Mutating a three-helix minibinder against GTP cyclohydrolase I

A leucine just past a pair of histidines was the landmark of this site on GTP cyclohydrolase I from Calditrichota. It belonged to a largely hydrophobic stretch of strand, with polar loops and a helical leucine and methionine nearby. Nothing here was measured experimentally, and all structures and binding effects are computational predictions.

The target sequence, possibly one domain of the enzyme: MADDLIVIRDIPFYSLCEHHLLPFFGKVHLAYIPRQNKVSGFSAITRLVDIFSRRLQIQERLTRQIANALMQFLDPRGVLVIVDAQQLCVSMRGTKKDSVRTVTRATRGEISPDCLPLLGFKTS

The starting binder: DEEDEEDEEDEGEELTEEQKRKVRRFLRFTRRWVRLGRRVLEEEEEGGDAALIKRIKKLFKKAQKKRRKHFKKHIRKNRKRIKRYLRKILRQ

The leucine in question was target Leu21. Binder Phe26 in helix 1 and Lys83 in helix 3 lay against it, while Arg67 in helix 2 hydrogen-bonded to its backbone. Each mutant was made from the baseline, meaning the best binder so far, and compared with it.

Introduced into helix 1, F26Y compromised the predicted affinity. Tyrosine still rested on target Leu21 and added a hydrogen bond to its backbone, but binder Arg67 lost its own bond there. Binder Lys83 also came off Leu21, and binder Arg91 approached the like-charged target Arg55. The new bond may have come at the expense of an existing one.

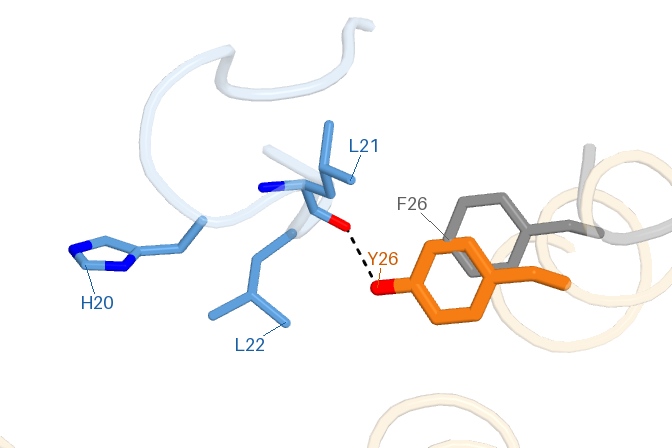
F26Y beside target His20, Leu21 and Leu22, with the old side chain gray, the new one orange and target residues blue. The close-ups each come from a single predicted structure, whose polar contacts are dashed; only those that persist from model to model count as bonds in the text.

Next came E3N, which tended to leave computed binding alone. The glutamate, in the N-terminal loop, had only grazed target His20, and asparagine found no lasting partner. Binder Leu41 slipped off target Met92 without apparent cost.

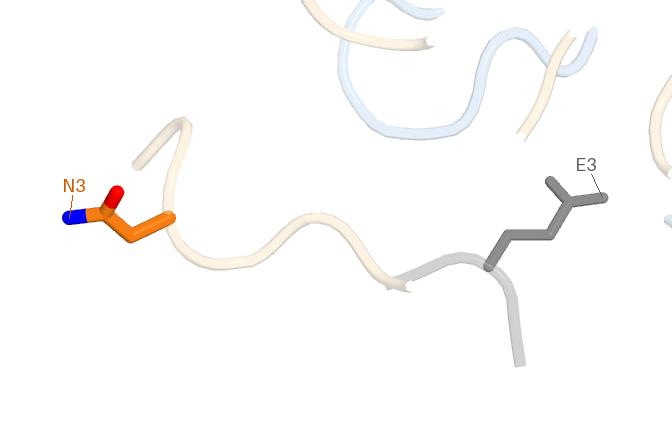
E3N, with the old binder overlaid on the new pose and no target residue near enough to draw.

For R68M in helix 2, the predicted effect was unfavorable. Methionine reached target Leu22, where arginine had made no steady contact, and binder Ile75 met target Leu21. However, the pose shifted: binder Val34 and Leu41 left target Leu88 and Met92, respectively, and the bond from binder Arg67 broke. The new hydrophobic contacts apparently did not pay for that rearrangement.

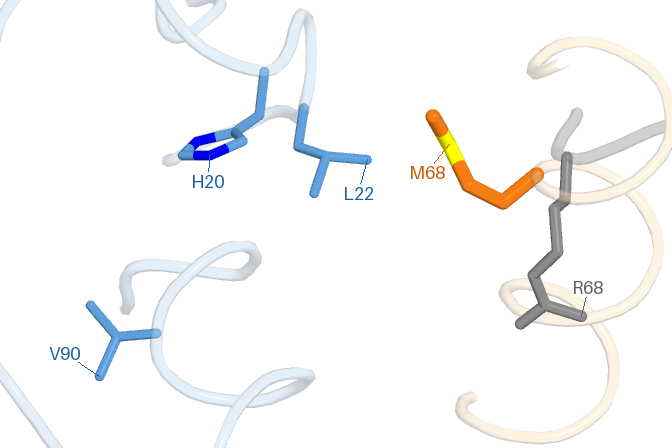
R68M with target His20, Leu22 and Val90.

The modelled outcome for E44D with R91V was a large loss, and the binder could not be placed reliably. Glu44 in helix 1 had had no regular partner, and Arg91 near the C-terminus had merely brushed target Arg55, so the contacts did not explain it.

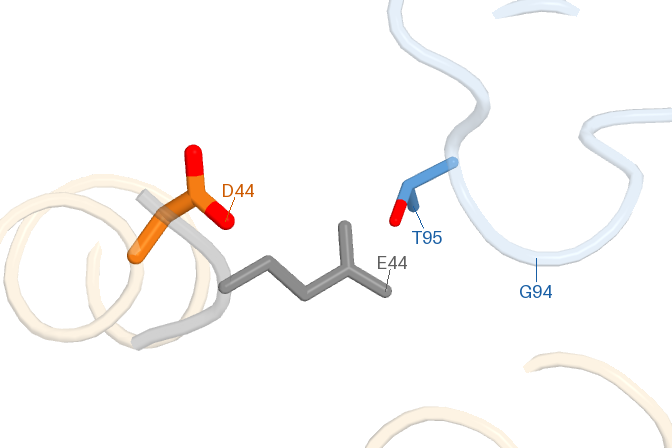
E44D near target Gly94 and Thr95, with the mutant overlaid on the earlier pose.

Following D1K and L90K, predicted binding was sharply reduced, again without a trustworthy pose. Asp1 had been free of the target, whereas Leu90 in helix 3 had leaned on target Arg54. Lysine beside target Arg54 and Arg55 could be repelled, though neither mutation was tested alone.

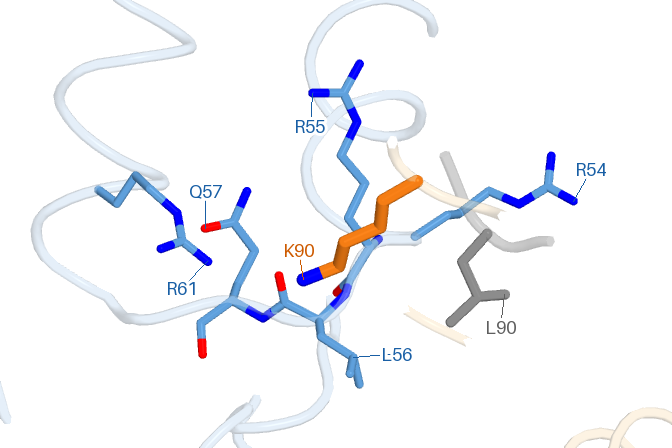
L90K overlaid on the earlier pose, near target Arg54, Arg55 and Leu56.

Introduced together into helix 3, K83E and R87K badly compromised the computed affinity and left the pose uncertain. Lys83 had hydrogen-bonded to the backbone of target Glu18 and His19, and both it and Arg87 had touched target Leu56. Glutamate cannot donate such bonds and would bring negative charge toward Glu18, making K83E the likelier culprit.

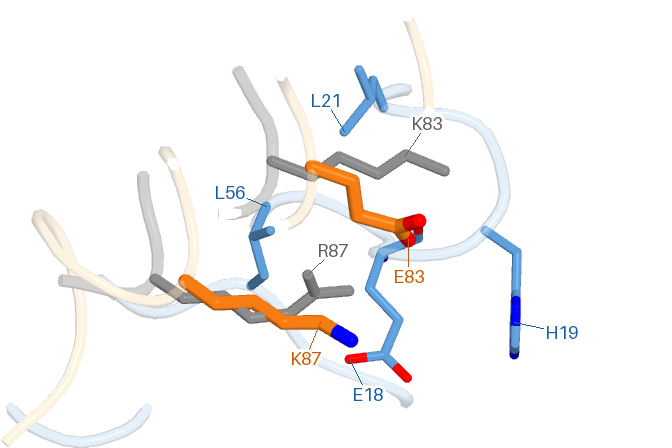
K83E and R87K with target Glu18, His19, Leu21 and Leu56.

Then there was F71Y in helix 2, which improved predicted binding. Phenylalanine had only skimmed target Leu21, and tyrosine made no persistent contact, so the contacts offered no explanation. A hydroxyl might simply suit a partly exposed ring. This mutant became the baseline.

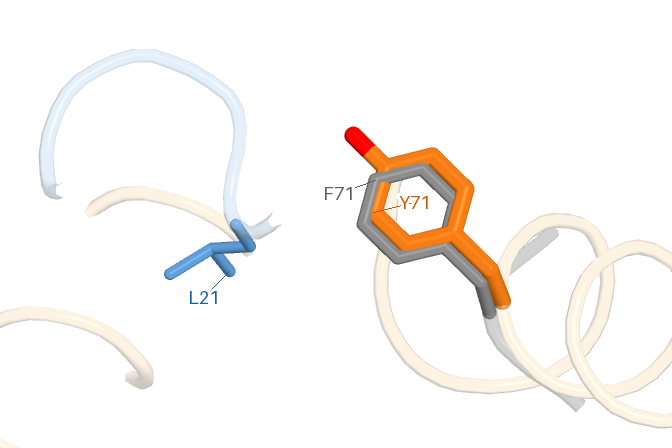
F71Y beside target Leu21.

The computed effect of E44L with K83R was strongly unfavorable. Leucine picked up target Lys96. Arginine lay against target Glu18 and Leu56, but lacked the lysine's backbone bonds and its contact with Leu21. Keeping the positive charge did not keep the geometry, although E44L may have shared the blame.

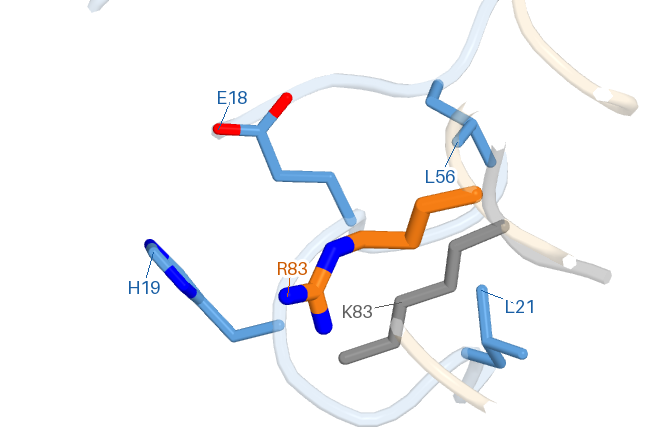
K83R among target Glu18, His19, Leu21 and Leu56.

For E44L with R91K, the predicted outcome was a heavy loss. Binder position 44 made no steady contact before or after, and lysine gave up the hold that Arg91 had on target Arg55 in this baseline. Binder Leu86 and Leu90 gained contacts with target Leu21 and Arg55, respectively. These modest changes hardly accounted for the drop, and Glu44 may have mattered within the binder itself.

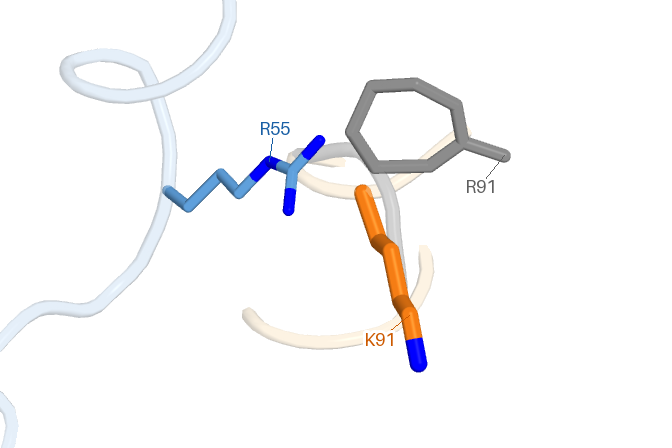
R91K beside target Arg55.

Following R38M and L41N in helix 1, modelled binding was enhanced. Arg38 had hydrogen-bonded to the backbone of target Phe13 and touched Phe25, while methionine nestled against both residues, a natural fit for a flexible nonpolar chain. Asparagine traded the leucine's contact with target Phe25 for a hydrogen bond to Gln86. Binder Trp33 and Gln64 gained target Met92, and binder Phe60 let go of target Leu88. The credit could not be divided, and both mutations joined F71Y in the baseline.

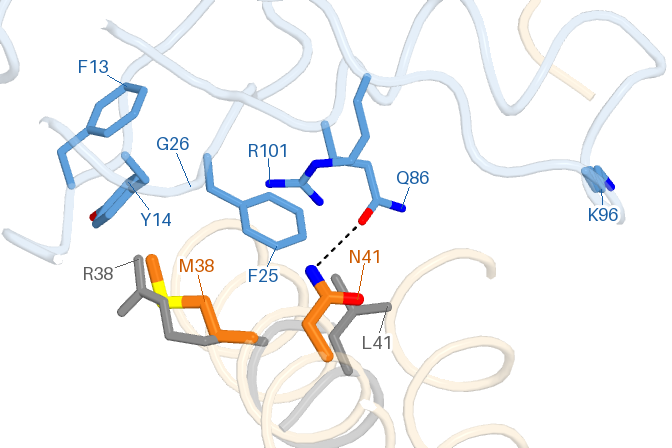
R38M and L41N with target Phe13, Tyr14, Phe25 and Gln86.

Introduced into helix 2, L59A conserved the predicted affinity. Neither side chain engaged the target, and a new bond from binder Arg79 to the backbone of target His19 brought no clear benefit. The baseline stayed as it was.

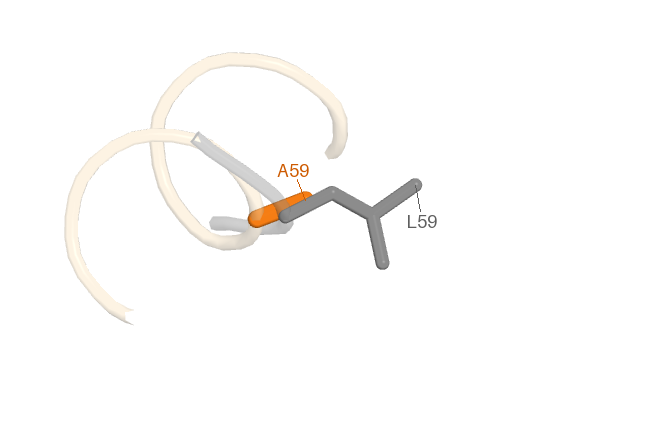
L59A, with no target residue close enough to show.

The pair D1E and R31N tended to leave modelled binding unchanged. The longer glutamate settled on target Met92, which aspartate had barely reached. In helix 1, asparagine hydrogen-bonded to target Tyr14 where arginine had lain against it, seemingly an even trade.

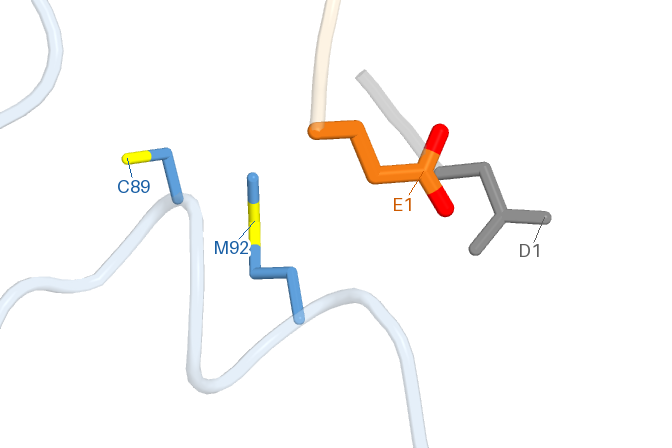
D1E near target Cys89 and Met92, with the old binder overlaid on the new pose.

For F26I, the predicted effect was very unfavorable. Isoleucine lost the ring's contact with target Leu21. Binder Lys83 also lost its bond to target His19, and binder Gln64 left target Met92, although binder Met38 gained target Pro12. The shorter, branched side chain probably could not span the gap.

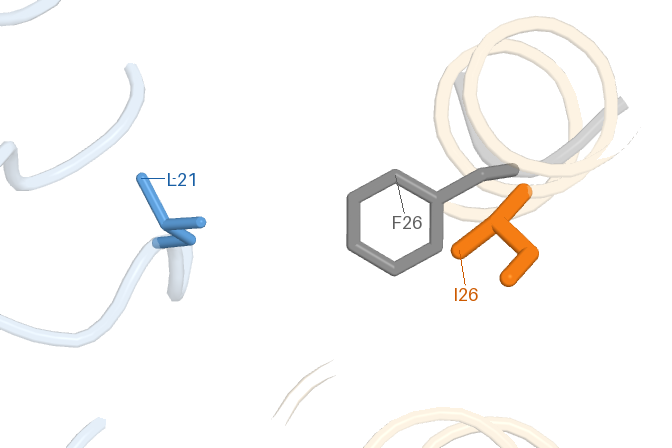
F26I beside target Leu21.

The computed outcome for G48A was a wash. This binder loop position stayed clear of the target with or without the methyl group.

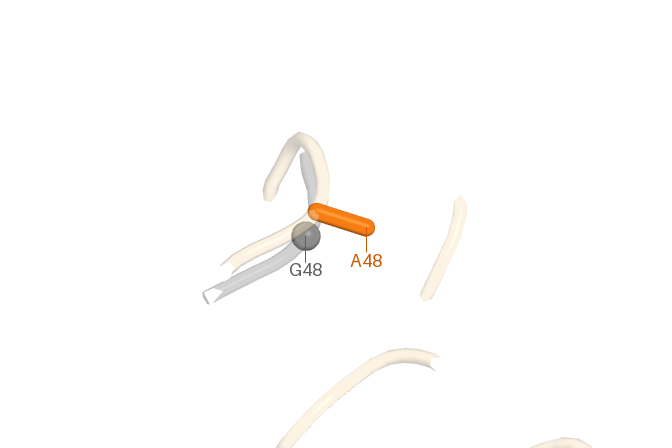
G48A, with no target residue within drawing distance.

Following Q64E and K83F, predicted binding fell steeply. Glutamate in helix 2 dropped the glutamine's contact with target Met92, and binder Arg31 left target Tyr14. Phenylalanine spread across target Glu18 through Leu21 but could not make the lysine's hydrogen bonds. Broader packing was apparently no substitute, though Q64E may have contributed.

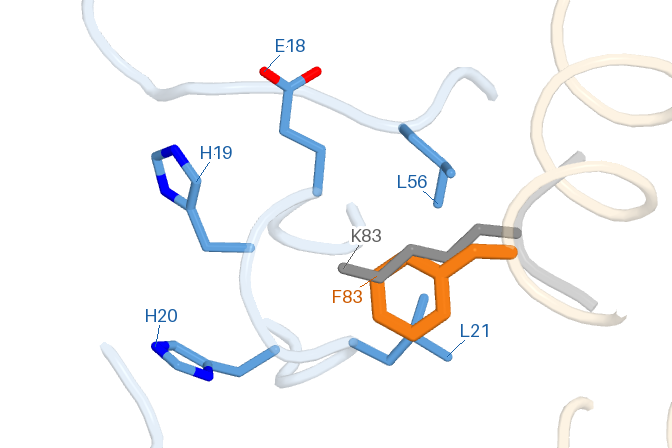
K83F with target Glu18, His19, His20, Leu21 and Leu56.

Introduced together, R31D and I75V conserved the modelled affinity. Aspartate stayed against target Tyr14 and added a hydrogen bond to it, while valine in helix 2 grazed target Leu21 much as isoleucine had. Binder position 31 seemed tolerant even of charge reversal.

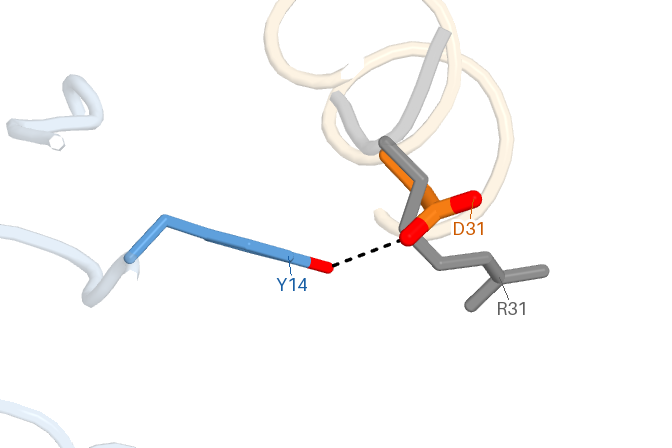
R31D beside target Tyr14.

Consider F26Y paired with R67H, which left predicted binding about level. Tyrosine again touched target Leu21 and bonded to its backbone, while histidine gave up that bond and only brushed target Leu22 and Pro23. Binder Tyr71 gained target Leu22 and a bond to the His20 backbone, and binder Arg68 reached target Met92. Binder Arg31, Trp33 and Gln64 each lost a contact. Tyr26 may have taken over the role of Arg67, but the baseline had also changed since F26Y was tried alone.

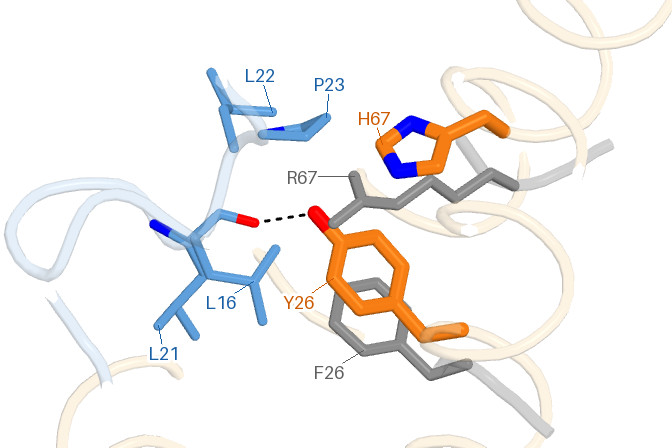
R67H and F26Y with target Leu16, Leu21, Leu22 and Pro23.

For E3D, the computed effect was null. Neither acid in this binder loop held on to the target, and binder Gln64 parted from target Met92 without an evident penalty.

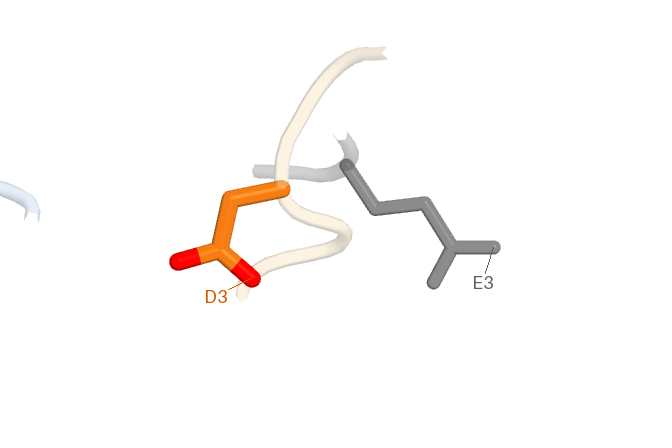
E3D, with no target residue near enough to appear.

The best design overall therefore carried R38M, L41N and F71Y. It was predicted to bind far better than the starting binder, with a confidently modelled interface.

The final sequence: DEEDEEDEEDEGEELTEEQKRKVRRFLRFTRRWVRLGMRVNEEEEEGGDAALIKRIKKLFKKAQKKRRKHYKKHIRKNRKRIKRYLRKILRQ

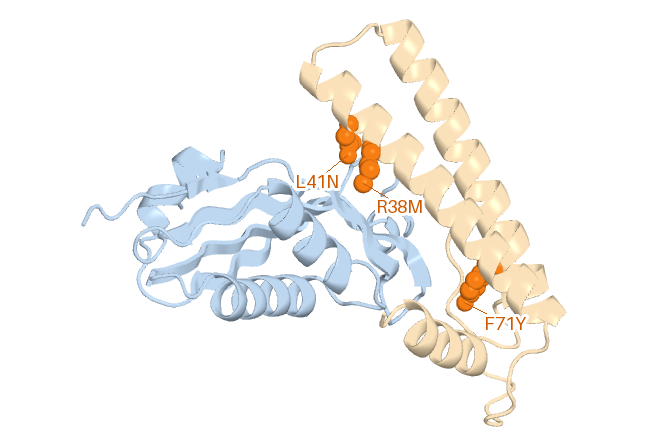
The whole final complex, with the target pale blue, the binder pale orange and side chains that differ from the start as orange spheres.

For this target, the predictions favored a mostly hydrophobic helix 1 face laid along the strands. That meant an aromatic ring at binder position 26, preferably phenylalanine, against target Leu21, with binder Thr30, Trp33 and Val34 around target Pro23 and Trp33 also reaching target Leu88 and Met92. Further along, they favored binder Met38 on target Phe13 and Phe25 together with binder Asn41 facing target Gln86. Tyrosine was preferred at binder position 71, for unclear reasons.

The predictions also favored hydrogen-bond donors aimed at the target backbone: binder Arg67 for Leu21, and binder Lys83 for Glu18 and His19. Binder Leu86, Arg87 and Leu90 completed the interface around target Arg55 and Leu56. Every mutant that replaced binder Lys83, Glu44, Leu90 or Arg91 fared far worse, though always with a second mutation present. Other things to avoid were isoleucine at binder position 26 and extra contacts that displaced existing ones, as with R68M. Binder positions 3, 31, 48 and 59 tolerated the changes tried but offered no predicted gain.